The target is a SUKH-4 family immunity protein from Micromonospora.

Target sequence: MSLGQVAQRLASERLAGTPPLILAQLRASSLPVPVDGMFITNEELLLDFRNANGADYRLLGLSDSIGGSPYLLSAVGSVVLHDAEDNHLRFVNSSLDAFLFFVKRWDSFVSLDAVDEDAGMRLGRKLKKELRKLDGSAFVDEDSWWACIFEEVEYGILGPA

Starting minibinder: MDRRFRRLVDALIAFLSRLLNLLRRFRRHFRTMSEEERRDFIEFMREIKRFKDFLRRNRDRLF

The predicted pose of the binder on its target:
């Protein structure tokens, strides 16, 4: 095994994360998993990998319990979503930490007892502004995952009950 | 009756959720729709969400 191969393996292991490290990050975030309709994971799912566009990704979890799309962690630490219908990778977040923060804020948002539909839409626009400050990359492309989610919130078709 | 009715309501909520997910995939067609057609489609999806939310909020009361 060459020095280059050893360095590449070590960098891949650190950047892609390991199941224990990802589980520690999940616990540190205090995120109650599953976040229904947004993020479902467990120890078994975290053992898996996916190959897409010639690159390997660690499986982070699924966007839904039935028919959900896989969230993938890239070698550089960004999060993408594999949309099976389009067979394309959608950008999600620039880091796992940002992703977990977004999901936690999402869980809080959809759990709100909004007075009416318009209040829910206004709270969603406010949340989008806050999240853009944390990870603006999530909203640059209109086809990015969170951009699509918040477009639906602003239409009133997604959000608090 | 209550148990069977509760299971029917839960199944309907799950169906409406899947229907919304399917309809969201039509998003790629929004650019080829007229503005009126797009508005009507969005309003249809909002009605489905409203019905789902109504069922979820009143699930225990429907016994």

All structures and binding outcomes here are computed by a model rather than measured.

What does R50I do in the binder's second helix?

Result: The model finds this design less likely to bind. Binder R50 forms a salt bridge with target E117, which uncharged isoleucine cannot make, and the variant has no reliable placement. The starting binder remains the parent sequence, the one each new design is built on and compared with.

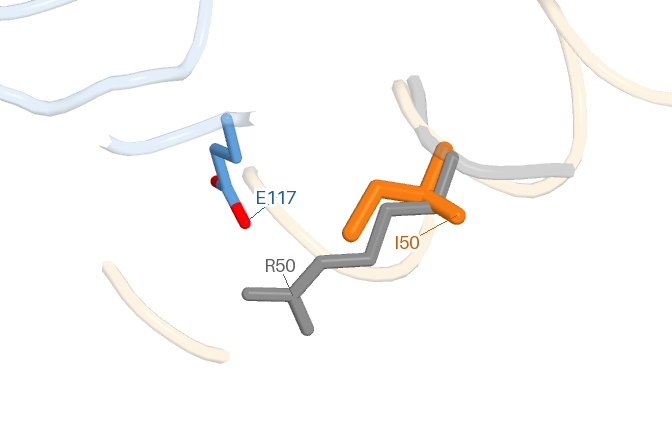
R50I beside target E117, with old side chains gray, new ones orange and target residues blue. Here and below, any dashes link polar atoms that lie close in one sampled model; some don't hold up in repeat predictions, and the text doesn't count them.

How does R46W fare, one turn away?

Result: Binding is less likely, by the model. Binder R46 pairs with target E117, hydrogen-bonds to the Y155 backbone and rests against I157. Tryptophan offers bulk without charge, which may explain why the predicted complex becomes uncertain.

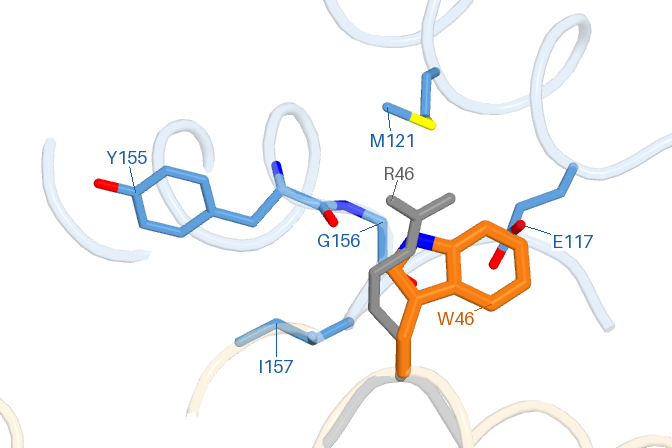
R46W overlaid on the earlier pose, near target E117, Y155 and I157.

What about R38F, earlier in that helix?

Result: This design is far more likely to bind, by the model, and becomes the parent sequence. Arginine only grazes target Y155, whereas phenylalanine settles against it, plausibly because an aromatic ring suits that surface. Elsewhere, binder R28 gains a salt bridge to target E152, binder H29 a hydrogen bond to target D83, and binder I42 contact with target I157.

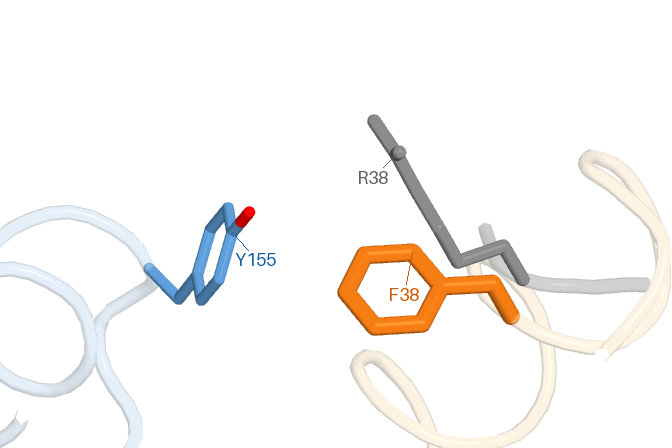
R38F beside target Y155.

What happens with N21D+R24P in the first helix?

Result: The model rates binding less likely, so the parent sequence stays. Binder position 21 loses its hydrogen bond to target D64. Proline at 24 lies against target W145, C148, I149 and E152, but gives up arginine's salt bridge to E152. Charge repulsion or a distorted helix could be responsible.

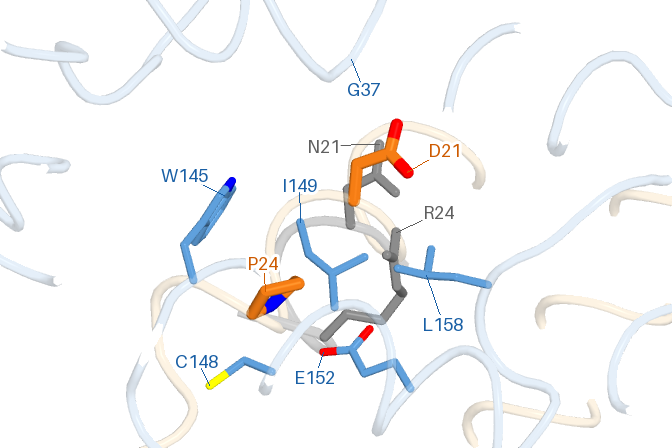
N21D+R24P near target W145, E152 and L158, with the old binder overlaid on the new pose.

Where does H29K lead?

Result: It leads to a design the model considers less likely to bind. Histidine hydrogen-bonds to target D83 and touches D86, while lysine forms a salt bridge with D86. Binder R24 and R46 lose contact with target L158 and I157, respectively, which may outweigh the new pairing.

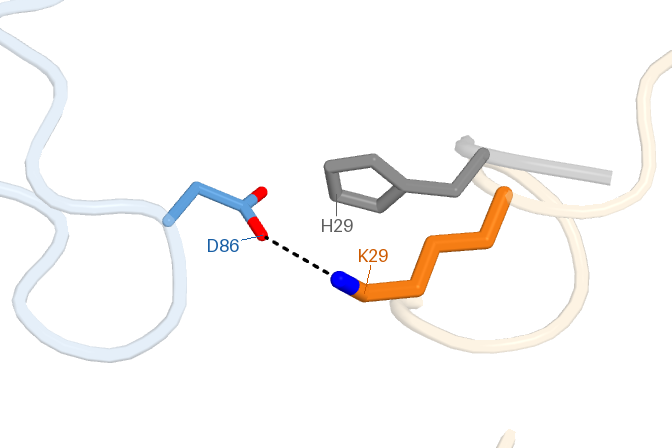
H29K near target D86, with the old binder overlaid on the new pose.

How does R27K, which keeps the charge, compare?

Result: By the model, it is less likely to bind. Binder R27 bridges target E151 and E152, but lysine hardly reaches them here. Binder N21, R28 and H29 also lose polar contacts. The mutation is not kept.

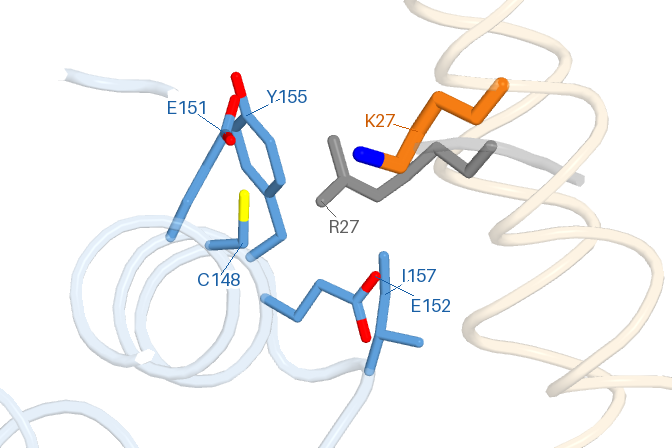
R27K near target E151 and E152.

What follows from R50Y+R57K?

Result: Predicted binding becomes far less likely. Binder R50 holds target E117 and binder R57 hydrogen-bonds to the target's A161 backbone, but neither replacement finds a lasting partner. The binder shifts, bringing its D10 and I13 against target I66.

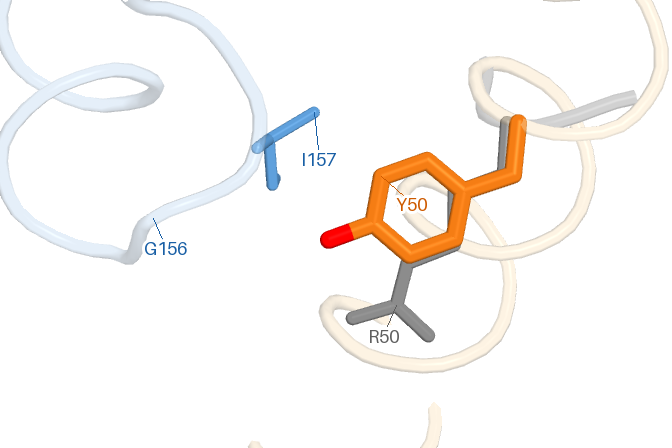
R50Y near target G156 and I157, with the old binder overlaid on the new pose.

What does the first helix make of R25Y+R27F+R28K?

Result: The design is less likely to bind, according to the model. Binder Y25 trades a hydrogen bond to the target's G67 backbone for contact with E85. Binder F27 meets target Y155 instead of bridging E151 and E152. Binder K28 loses arginine's hold on target W145, C148 and E152. The new ring contacts apparently do not make up for these losses.

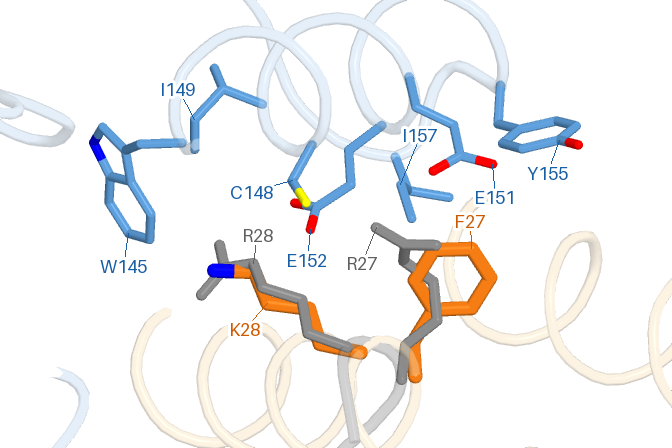
R27F and R28K near target W145, E151, E152 and Y155.

And R27Y+R46E+R56Q, spread across both helices?

Result: The model judges binding far less likely and cannot place the binder with confidence. Binder R56 has no steady partner, but R27 pairs with target E151 and E152, and R46 with target E117. Removing both positive charges and adding a negative one probably suits this acidic surface poorly.

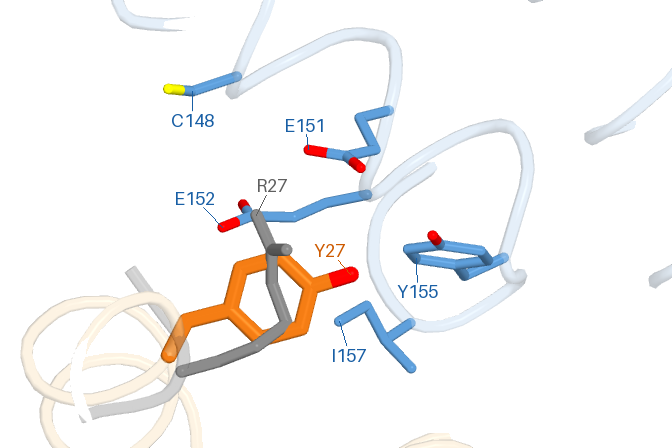
R27Y overlaid on the earlier pose, near target E151 and E152.

What comes of H29K+F30N+M45I?

Result: This combination is more likely to bind, by the model, and is the new parent sequence. Binder K29 now forms salt bridges with target D83 and E85. Loop position 30 has no stable target contact before or after, and I45 touches target I157 as methionine did. Binder R27 loses its bridge to target E152. H29K alone lowered the predicted chance of binding, so its companions seem to matter, though their shares are unknown.

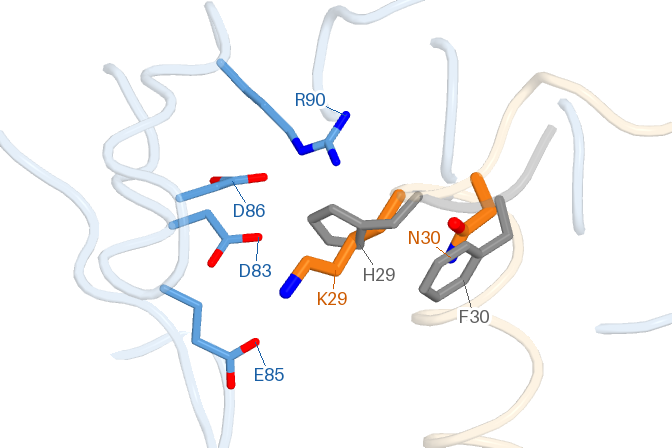
H29K and F30N near target D83, E85 and D86.

How does R27K+R56L do on this background?

Result: Binding is again more likely in the model, and both mutations join the parent sequence. Where arginine bridged only target E151, binder K27 reaches E152 as well, although binder R31 lets go of E151. Position 56 just brushes target A161 either way. Given the earlier R27K design, lysine's value seems to depend on its setting, and the contacts do not explain any role for leucine.

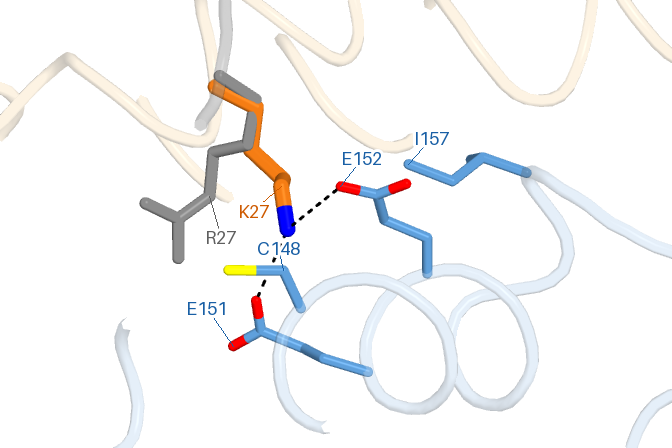
R27K near target E151 and E152.

What is the effect of R24T+R50F?

Result: The model makes this design far less likely to bind, with no dependable pose. Binder R24 pairs with target E152 and lies along I157 and L158, while binder R50 pairs with target E117. Both replacements are neutral, so each helix presumably loses an anchor.

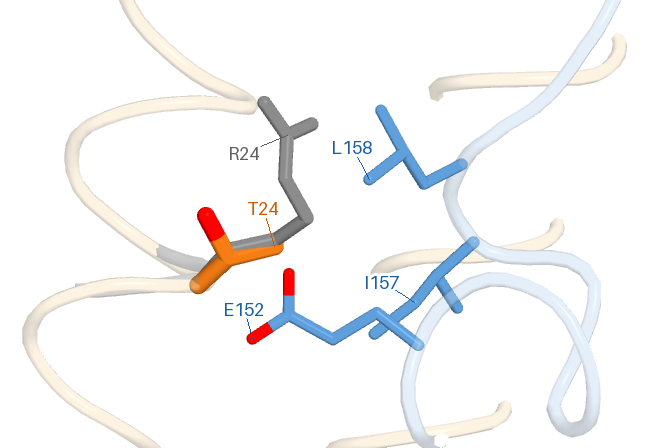
R24T overlaid on the earlier pose, near target E152, I157 and L158.

What do the tyrosines of R25Y+K29Y+F38Y bring?

Result: Binding becomes far less likely, by the model. Binder position 25 stays marginal. Binder Y29 hydrogen-bonds to target S69 and touches D83, replacing the salt bridges to D83 and E85. Binder Y38 engages target E151 instead of Y155, and binder R24 loses its bridge to target E152. The new hydrogen bonds may be poor substitutes for the charge pairs and ring contact.

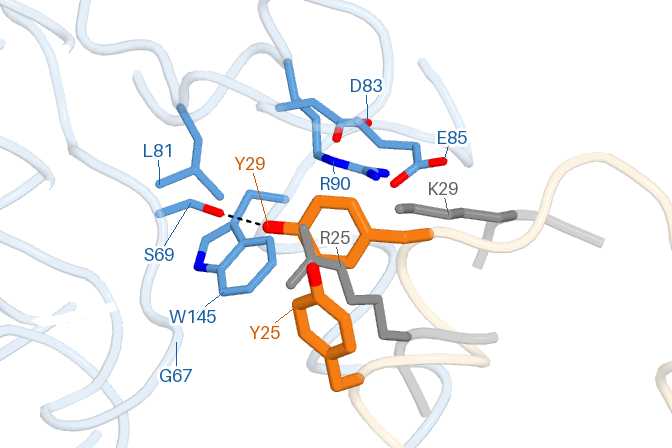
R25Y and K29Y near target G67, S69, D83 and E85.

How does R25N+R46V+R50Y turn out?

Result: It is far less likely to bind in the model, and its placement is uncertain. Binder R25 only skims the target, but R46 and R50 both pair with target E117, and R46 also touches M121. Neither valine nor tyrosine can balance the glutamate's charge, a probable cause.

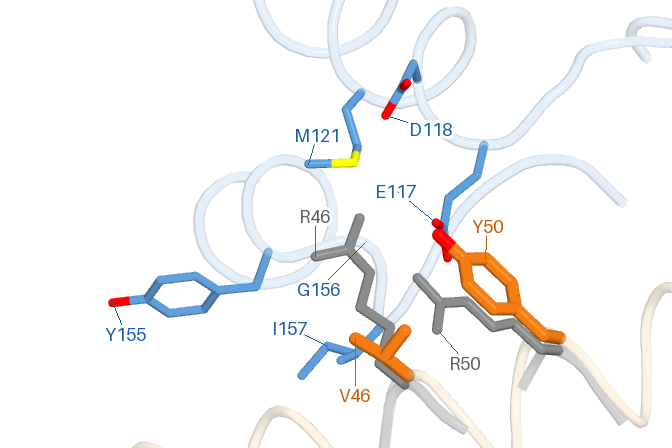
R46V and R50Y overlaid on the earlier pose, near target E117 and M121.

What about N21Y+K49R+R50K, which preserves net charge?

Result: The predicted chance of binding falls sharply, and no trustworthy pose emerges. In the parent sequence, N21 hydrogen-bonds to target D64, K49 runs along target I157 to G159 and bonds to the P160 backbone, and R50 holds target E117. Side-chain shape evidently matters too, though no single mutation can be blamed.

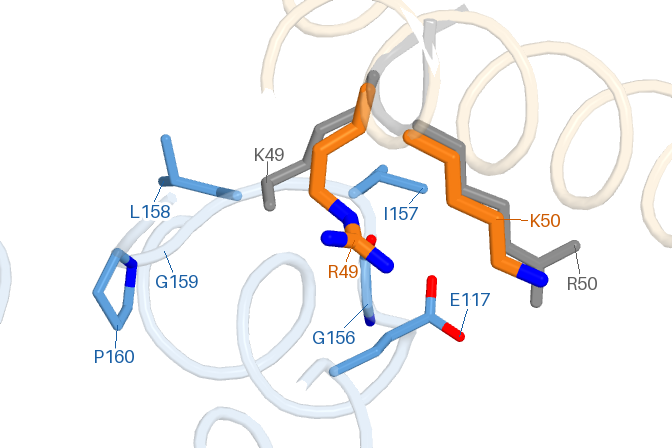
K49R and R50K overlaid on the earlier pose, near target E117 and I157 to P160.

How does the second helix respond to I45F+R50K+D53Y?

Result: By the model, binding is far less likely, and the arrangement is unresolved. Binder I45 and D53 sit against target I157 and A161, respectively, where rings might crowd the fit. Lysine at 50 may also pair with target E117 less well than arginine, but these effects cannot be separated.

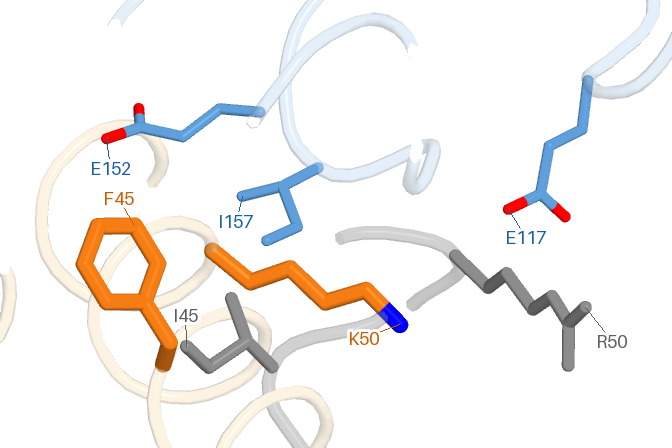
I45F and R50K near target E117, E152 and I157.

What does the charge reversal R50E do?

Result: This design is far less likely to bind, by the model, and the parent sequence stands. Glutamate replaces the bridge to target E117 with no steady contact, plausibly because like charges repel. The binder shifts, and its R24 leaves target I157 and L158.

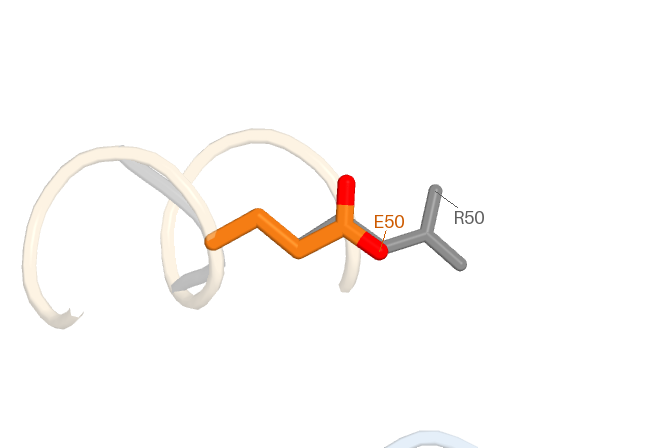
R50E, with the old binder overlaid on the new pose.

What happens with R24Q+R25E?

Result: The model finds it less likely to bind. Binder Q24 still touches target E152 and hydrogen-bonds to the I157 backbone, but the salt bridge is gone. Binder E25 loses arginine's faint contacts, and binder R31 comes close to the like-charged target R90. Reduced positive charge is a plausible explanation.

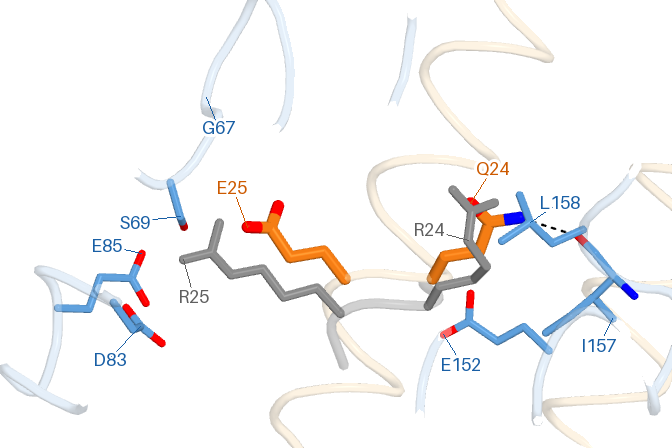
R24Q and R25E near target E85, E152 and I157.

The best design overall carries R27K+H29K+F30N+R38F+M45I+R56L. By the model, it is far more likely to bind than the starting binder, and its interface is confidently predicted.

Final sequence: MDRRFRRLVDALIAFLSRLLNLLRRFKRKNRTMSEEEFRDFIEFIREIKRFKDFLLRNRDRLF

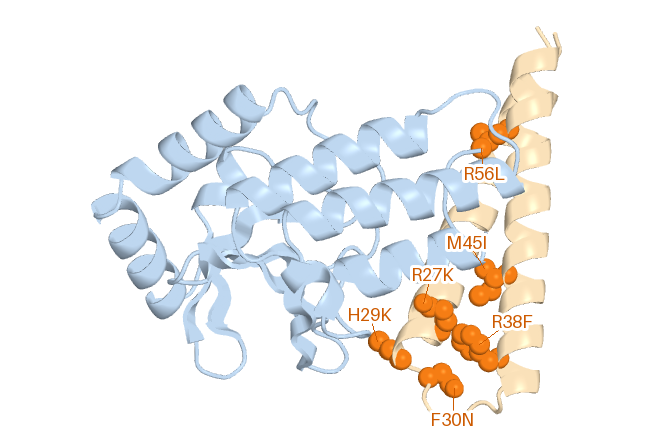
The final complex, with the target pale blue, the binder pale orange and changed side chains as orange spheres.

So what does this target want from a binder? The predictions favor positive side chains facing its acidic residues. Binder R46 and R50 pair with target E117, and every design replacing either is predicted less likely to bind. Binder R24, K27 and R28 gather around target E152, with K27 also reaching E151. Binder K29 meets target D83 and E85, and binder R31 meets target D143. Lysine at 27 and 29 is favored only alongside other mutations.

The predictions also favor nonpolar contact with target Y155 and I157, supplied by binder F38, I42 and I45, with phenylalanine at 38 the clearest single gain. Binder N21 offers a hydrogen bond to target D64, while binder K49 and D53 follow the target's tail. The model argues against trading the salt-bridging residues for neutral or acidic ones, and against assuming that arginine and lysine are interchangeable.